# A nanobody interface on the middle domain of a Monoglobus Mur ligase

This site on the Mur ligase middle domain protein from Monoglobus mixes several kinds of chemistry in a small space. An acidic loop runs into a strand, isoleucines lie beside exposed backbone groups, and a lysine and an arginine sit nearby. A binder has to cover the nonpolar surface while giving partners to the polar groups it shields from water.

Target sequence: MIRINNSLIINAESPNEIKNVIIDDLDIITCGLSLKSSVTASSIDDSGFLYCIQRGFSTCGSDEIILPQEFKIGWDKKAENIYPCLELVTLMLVSGKTPDEISENIYFYN

Starting nanobody: DVQLQASGGGSVQAGGSLRLSCVASQNLSNLSNRGWYRQVPGSQRERVALILDDEQILAGSVEGRFTISRDNAKNSIYLQMNNLKPEDSAVYYCRAYHGREYWGQGTQVTVSS

Modelled complex:
């Protein structure tokens, strides 16, 4: 899991990892492979995946909430574990990178 | 702003059950950190339960006895409290966090021996 300012980015499939963390005043962003998580991935293949925001969240340097949307992320081959990719893209968004900047400039080597 | 309204408290014998409800004035789907806290007079408010998506995070003292759930269509979260013990007696508060904290008014739970 990753903390940045007042946001906590977590893997929805590892709920026990937050039991020892004080989360009371944190915005929680869950990465998962279901309709329940804050962000997810779809259209996963050997060329990339579609990163999907399912619920809005706050980003650094802005009071605005990033709205539900989706954008492509490329990679050289399908990752065995997509959760690090989801967490890193989410970190870039929270840090203030735009979807276009991320989609155009980020490429994973797996 | 989000306004929260807690209800469902009351008096019950040890071993009994209660269900607390918390209704929000607007859509909870953008509220990422929601849950229940309780306070005994003279003590600090303590976390009882949080809900993240549909996954619950419970305080150790209530695991196996309490369940937190949500109904986004009703803008509500719930705390089902089973096998209640006298030490569960407290004022229960619902809370949501999104950039800042939002609190409901308390609802009293009293568990007698």
């Amino acid at each position: 899991m990753i903390r940045i300012n007042n946001s906590l980015i977590i893997n929805a499939e590892s709920p026990n990892e937050i039991k020892n963390v004080i989360i009371d005043d944190l915005d929680i962003i869950t990465c998962g492979l279901s309709l329940k998580s804050s962000v997810t991935a779809s259209s996963i293949d050997d060329s990339g995946f579609l990163y999907c925001i399912q619920r809005g969240f706050s980003t650094c340097g802005s009071d605005e909430i990033i709205l539900p949307q989706e954008f492509k992320i490329g990679w050289d081959k399908k990752a065995e574990n997509i959760y690090p990719c989801l967490e890193l893209v989410t970190l870039m968004l929270v840090s203030g990178k735009t979807p276009d900047e991320i989609s155009e400039n980020i490429y994973f080597y797996n | 702003d989000v306004q929260l309204q807690a209800s469902g408290g009351g008096s019950v014998q040890a071993g009994g059950s209660l269900r607390l409800s918390c209704v929000a004035s607007q859509n909870l789907s953008n509220l990422s950190n929601r849950g229940w806290y309780r306070q005994v007079p003279g003590s600090q408010r303590e976390r009882v339960a949080l809900i993240l998506d549909d996954e619950q995070i419970l305080a150790g003292s209530v695991e196996g006895r309490f369940t937190i759930s949500r109904d986004n269509a009703k803008n509500s979260i719930y705390l089902q409290m089973n096998n209640l013990k006298p030490e569960d007696s407290a004022v229960y508060y619902c809370r949501a966090y999104h950039g800042r904290e939002y609190w409901g008014q308390g609802t009293q739970v009293t568990v007698s021996s």

All structures and binding effects here are computed predictions, with no experimental measurement behind them. Residues are numbered sequentially along each chain, without an antibody numbering scheme. Every mutation is in the binder, and each mutant is compared with the parent sequence, meaning the best design up to that point.

## The acidic loop and adjoining strand

In the starting model, binder Y37, R47 and R95 engage target D24 and D25, while CDR1 and CDR3 meet the target segment from I23 to I28. CDR2 extends from target I18 to the basic residues K36 and R55.

With G99->A, the binder likely ranks alongside the parent sequence in predicted binding. This CDR3 position hydrogen-bonds to target D27 through its backbone, and alanine keeps the bond. The added methyl group appears to be tolerated, but the mutation is not adopted at this step.

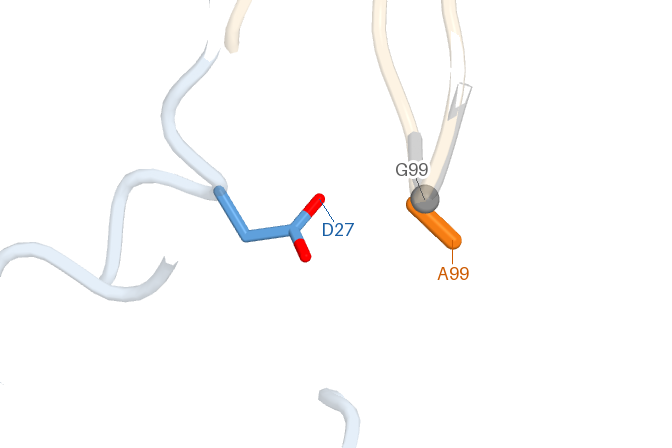
Binder G99->A beside target D27, with the old side chain in gray, the new one in orange and target residues in blue. Here and below, any dashes link polar atoms that lie close in one sampled model; the discussion ignores those that don't recur across predictions.

The mutant N33->Y + L52->Y gives a predicted loss of affinity. In the parent sequence, N33 of CDR1 hydrogen-bonds to the backbone of target I23, D24 and L26, and both it and L52 of CDR2 rest against target I28. The mutant cannot be placed reliably on the target. The aromatic rings may be too bulky here, though neither is tested separately.

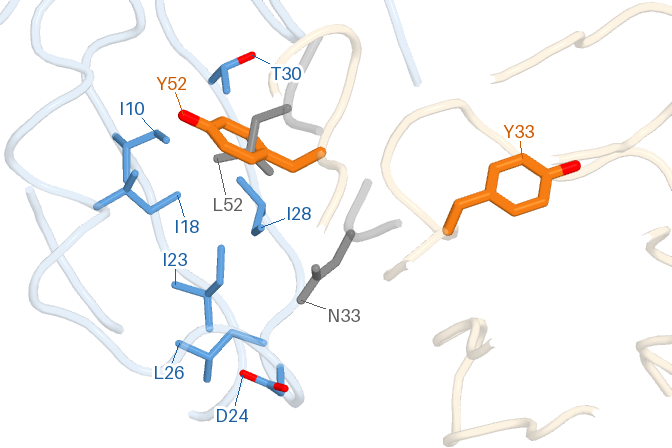
Binder N33->Y + L52->Y with target I18, I23, D24, L26 and I28.

There is reason to expect that D53->Q + Y97->D makes binding to the target weaker. Binder D53, in CDR2, forms a salt bridge with target R55 and a hydrogen bond with T30, while Y97, in CDR3, lies along target D25, L26 and D27. No dependable pose emerges for the mutant. Removing the charge near R55 and adding one beside the acidic loop could each be costly.

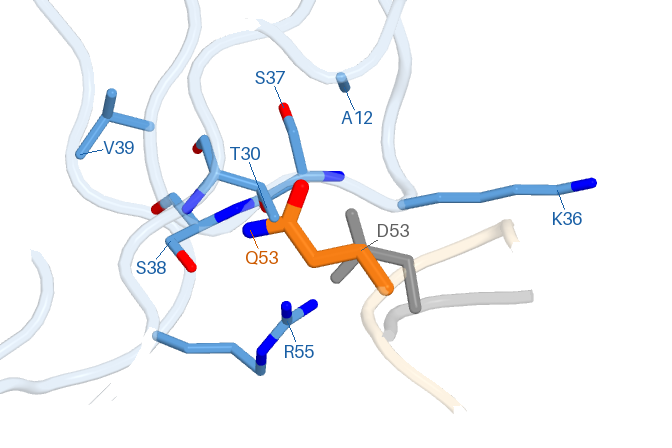
Binder D53->Q, laid onto the earlier design's pose, with target T30, K36 and R55.

What S29->P + Y97->I does, in the prediction, is reduce binding. Binder S29 in CDR1 only grazes target R55, but proline could constrain its loop. Isoleucine lacks both the ring of Y97 and a hydroxyl to offer the backbone of target D25. These explanations are tentative, since the mutant's placement is uncertain.

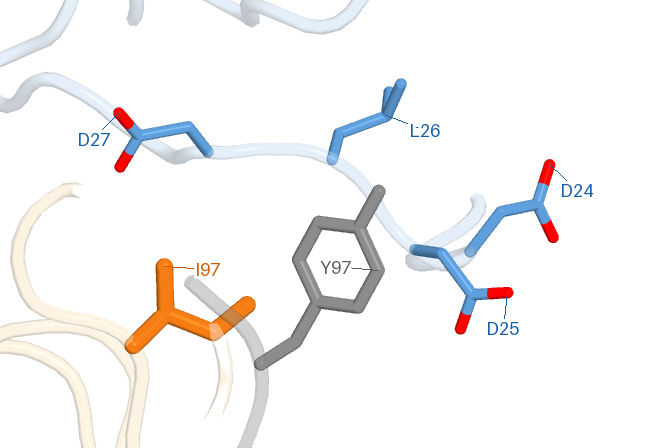
Binder Y97->I with target D24, D25, L26 and D27.

## The isoleucine patch and its surroundings

With L52->V applied, binding to the target is predicted to be enhanced, and this mutant becomes the parent sequence. Valine keeps the contact that leucine makes with target I28, while binder Y97 loses its packing against target D27. The contacts do not explain the gain, although a shorter nonpolar side chain may fit the patch with less strain.

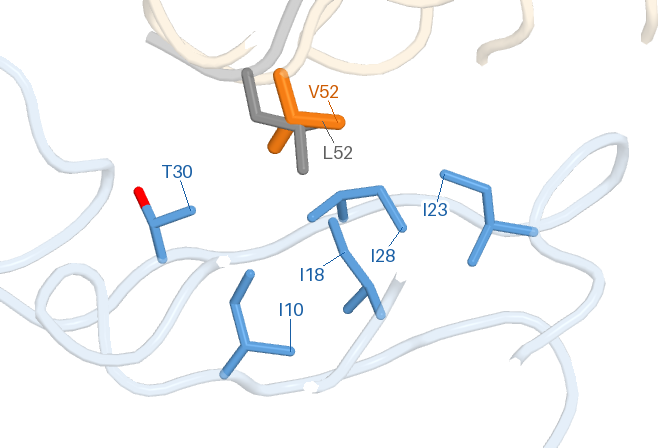
Binder L52->V among target I10, I18, I23, I28 and T30.

The N33->V + I57->Y mutant is expected to bind the target less avidly than the parent sequence. Valine cannot make the side-chain hydrogen bonds that binder N33 offers the target backbone, and tyrosine enlarges a CDR2 residue that sits against target I18. Either could be responsible, and the model settles on no trustworthy arrangement.

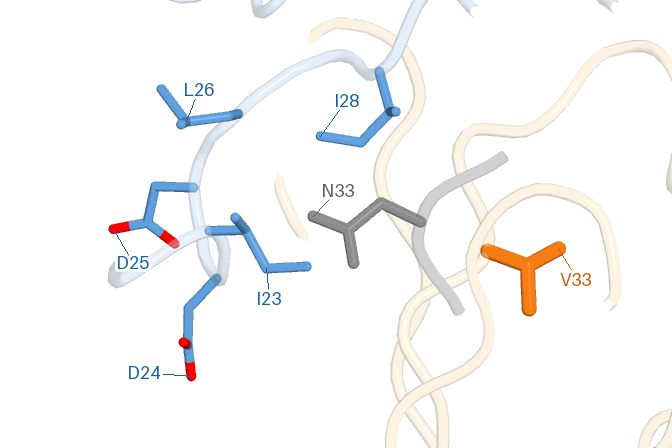
Binder N33->V, laid onto the earlier design's pose, with target I23, D24, L26 and I28.

With S32->N + G99->A, the binder likely ranks above the parent sequence in predicted binding, and both mutations are carried forward. In CDR1, N32 retains the serine's hydrogen bond to the backbone of target I28 but gives up the packing there. Binder A99 still bonds to target D27. The earlier neutral result for G99->A points toward asparagine, but that result comes from a different parent sequence, so the credit is unsettled.

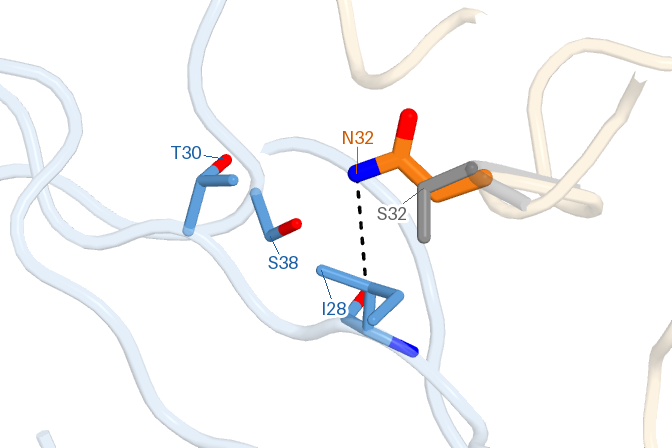
Binder S32->N with target I28, T30 and S38.

For N33->S + L50->V, the result is a large predicted loss of affinity. Serine is polar but may be too short to reach the target backbone as N33 does. Valine at CDR2 position 50 may likewise fall short of target I23, which leucine touches. The mutant has no reliable modelled complex in which to check either idea.

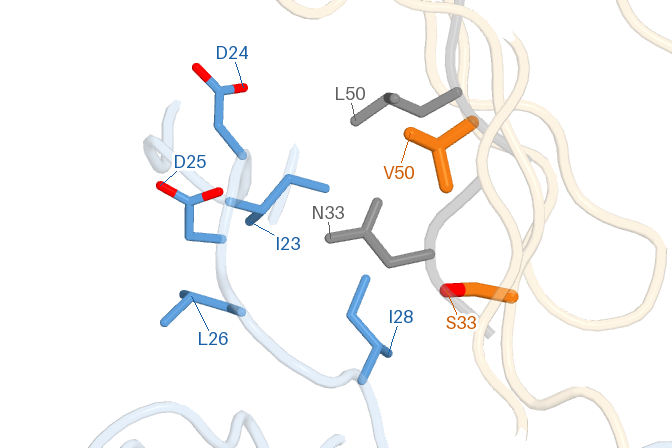
Binder N33->S + L50->V with target I23, D24, L26 and I28.

There is reason to expect that L31->A makes binding stronger, and the mutation is kept. Neither residue at this CDR1 position makes a lasting contact with the target, and binder N33 loses its hydrogen bond to the backbone of target D24. The contacts leave the gain unexplained; an effect on the loop's own shape is possible.

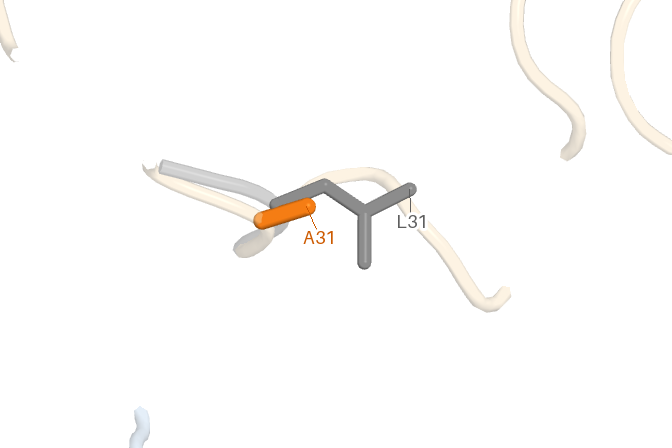
Binder L31->A, with no target residue close enough to be drawn.

The predicted effect of I57->L + Y97->Q is to reduce binding sharply. Leucine only brushes target I18, where isoleucine sits snugly. Glutamine hydrogen-bonds to target D27 and S58 but gives up the tyrosine's broad contact along D25 to D27. The binder shifts, and its N33 loses the bonds to the backbone of target I23 and L26. The new polar contacts apparently do not make up for this.

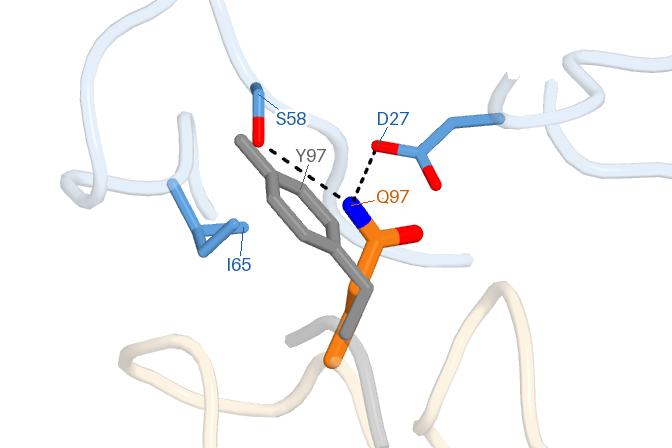
Binder Y97->Q, with the old binder laid onto the new pose, near target D27, S58 and I65.

## The basic rim around target K36 and R55

With N30->D + D54->S applied, modelled binding is enhanced, and the pair enters the parent sequence. In CDR1, D30 keeps the asparagine's contact with target R55 and G56 and adds a hydrogen bond to the G56 backbone. In CDR2, S54 loses the aspartate's salt bridge to target K36. The new bond, with a negative charge near the arginine, plausibly outweighs that loss, though the mutations are not separated.

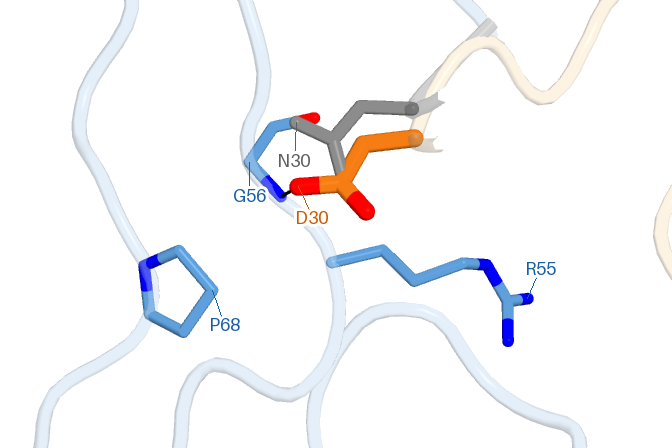
Binder N30->D with target R55, G56 and P68.

The S54->D + H98->F mutant is expected to bind more avidly than the parent sequence, and it too is carried forward. Binder D54 recovers its salt bridge and packing with target K36. In CDR3, F98 touches target I65 as histidine does and also reaches G56, while binder A99 loses a contact with target D63. Both the restored charge pair and the wider nonpolar cover may contribute.

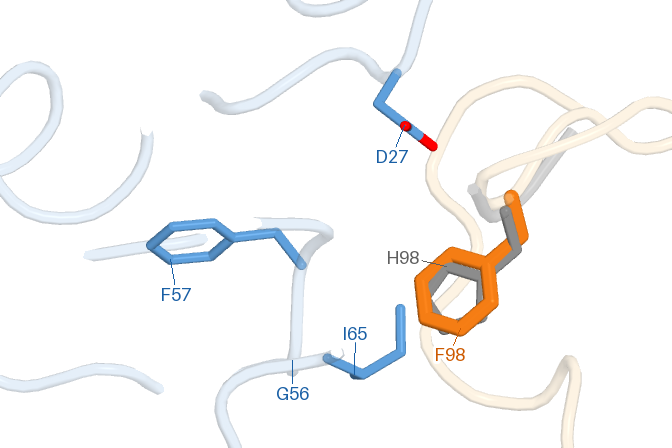
Binder H98->F with target D27, G56, F57 and I65.

With D30->G, the binder likely ranks far below the parent sequence in predicted binding. Glycine scarcely reaches target R55 and G56, and the hydrogen bond to the G56 backbone disappears. Contacts gained elsewhere, including a bond from the binder's S29 backbone to target R55, do not compensate. This single mutation suggests that the side chain anchors CDR1 at the rim, although glycine may also loosen the loop.

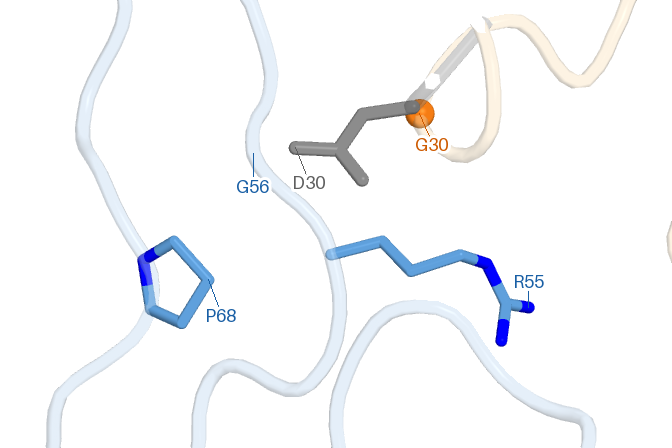
Binder D30->G with target R55, G56 and P68.

## CDR3 and CDR2 at the charged patches

The mutant R34->E + E101->S brings a large predicted loss of affinity. In CDR3, S101 replaces a like-charge approach to target D25 with hydrogen bonds to D25 and D27, which looks favorable locally. Yet the pose moves: binder E63 pairs with target K19, and binder D30 leaves target R55 and G56. Position 34 in CDR1 has no persistent target contact in either form, so its charge reversal could act through the binder's own structure. Neither mutation can be blamed alone.

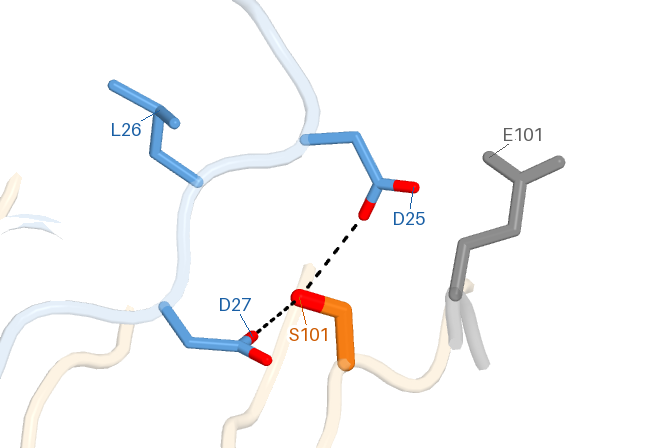
Binder E101->S with target D25, L26 and D27.

There is reason to expect that D53->Q + R95->Y makes binding much weaker. Glutamine preserves the contacts with target T30 and K36 but loses the salt bridge to R55. In CDR3, tyrosine hydrogen-bonds to target D25, where arginine supplies a salt bridge and also bonds to the D24 backbone. The binder shifts and its D30 parts from target G56. Neutral hydrogen bonds seem a poor substitute for at least one of these charge pairs.

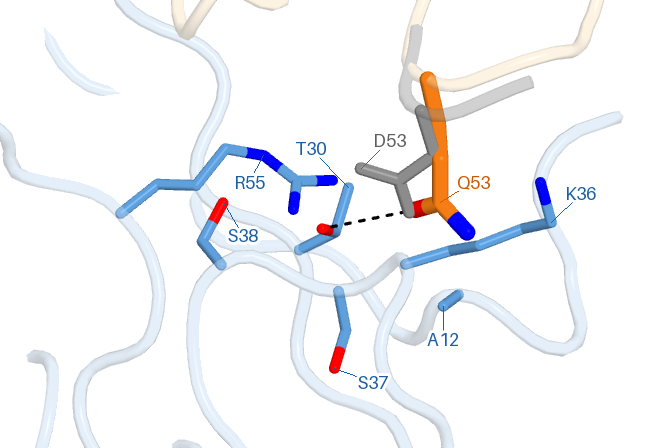
Binder D53->Q with target T30, K36, S37 and R55.

What I57->L + Y97->Q does on this later parent sequence is again to reduce predicted binding sharply. This time leucine stays against target I18. Glutamine touches target D27 and bonds to the I28 backbone, but abandons D25 and L26. The pose changes, and binder D30 loses its hold on target R55 and G56, which bond to binder N32 instead.

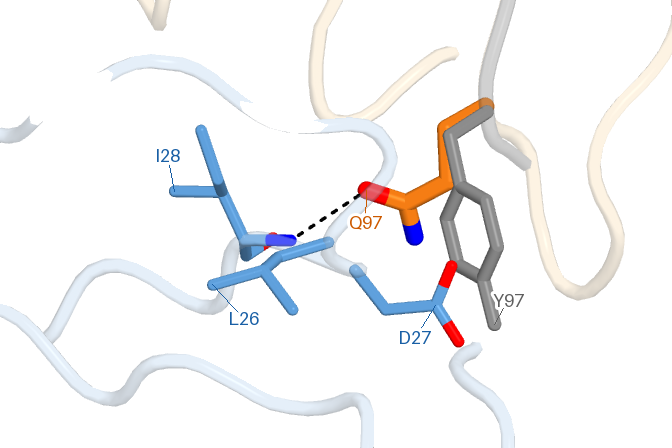
Binder Y97->Q from the double mutant, with the old binder laid onto the new pose, near target L26, D27 and I28.

With Y97->Q applied alone, computed binding is reduced. Glutamine again trades contact with target D25 and L26 for a bond to the I28 backbone, and binder D30 again leaves the rim. Replacing the tyrosine is thus enough to shift the pose, perhaps because its flat ring holds CDR3 in register along the acidic loop. The larger loss in the double mutant suggests that I57->L adds a cost in that setting.

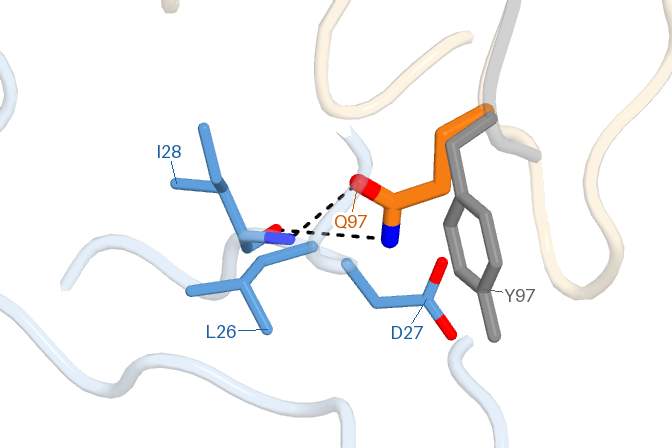
Binder Y97->Q, with the old binder laid onto the new pose, near target L26, D27 and I28.

The D53->E mutant is expected to bind less avidly than the parent sequence. Glutamate retains the contacts with target T30 and K36 and adds a hydrogen bond to S37, but the salt bridge to R55 is lost. Since the charge is unchanged, the likely problem is geometry: the extra methylene carries the carboxylate out of line with the arginine.

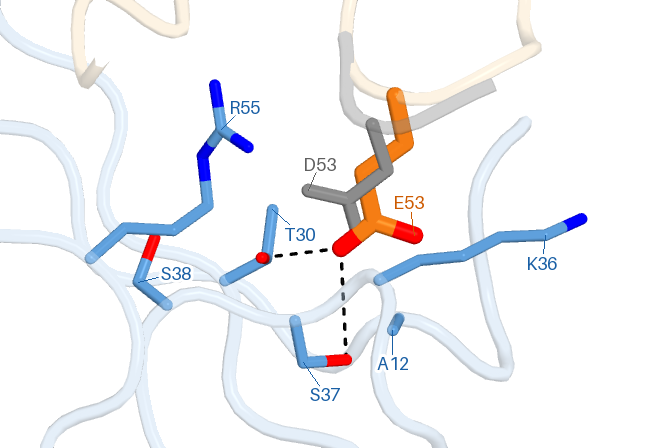
Binder D53->E with target T30, K36, S37 and R55.

With A99->D, the binder likely ranks below the parent sequence in predicted binding. The backbone hydrogen bond to target D27 disappears, leaving a glancing contact with S58, and binder D53 loses its salt bridge to target R55. Glycine and alanine both support the backbone bond, so repulsion between the new aspartate and target D27 is a reasonable explanation, as is the added bulk.

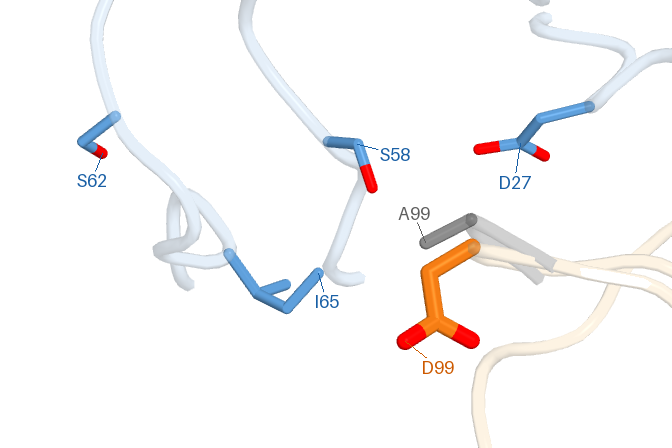
Binder A99->D with target D27, S58, S62 and I65.

## The interface as a whole

The best design carries N30->D + L31->A + S32->N + L52->V + H98->F + G99->A, with position 54 back at its original aspartate. It is predicted to bind far better than the starting nanobody, and its interface is modelled with confidence.

Final sequence: DVQLQASGGGSVQAGGSLRLSCVASQNLSDANNRGWYRQVPGSQRERVALIVDDEQILAGSVEGRFTISRDNAKNSIYLQMNNLKPEDSAVYYCRAYFAREYWGQGTQVTVSS

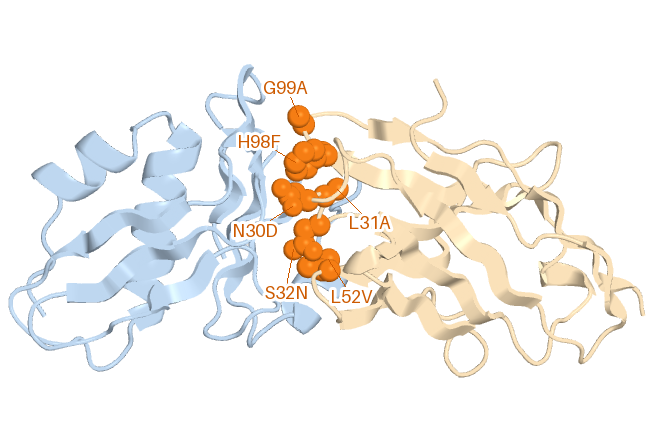
The final complex, with the target in pale blue, the binder in pale orange and the side chains that differ from the start as orange spheres.

Along the acidic loop, the predictions favor tyrosine at binder position 97, lying across target D25 to D27, and a small uncharged residue at 99 whose backbone can reach target D27. Binder R47 and R95 supply positive partners for target D24 and D25, supported by binder Y37, although positions 37 and 47 are never varied. Binder N33 holds the backbone of target I23 and L26. Every mutant that replaces it fares worse, always in company with another mutation.

At the basic rim, the predictions favor aspartate at binder position 30, bonded to the backbone of target G56, and aspartate at 53, where it has the length to pair with target R55. Binder D54 against target K36 and F98 over target G56 and I65 are favored as a pair. The isoleucine patch suits aliphatic side chains, with valine preferred to leucine at binder position 52 and L50 and I57 retained. Just off the interface, alanine is preferred to leucine at binder position 31.

The clearest things to avoid in the binder are glycine at 30, glutamate at 53, glutamine at 97 and aspartate at 99. Paired mutations also argue against tyrosines at 33 and 52 together, and against neutralizing both 53 and 95. A new hydrogen bond is not enough by itself: several mutants gain one while shifting the binder and breaking the contact between its position 30 and target G56, and all of those are predicted to bind more weakly.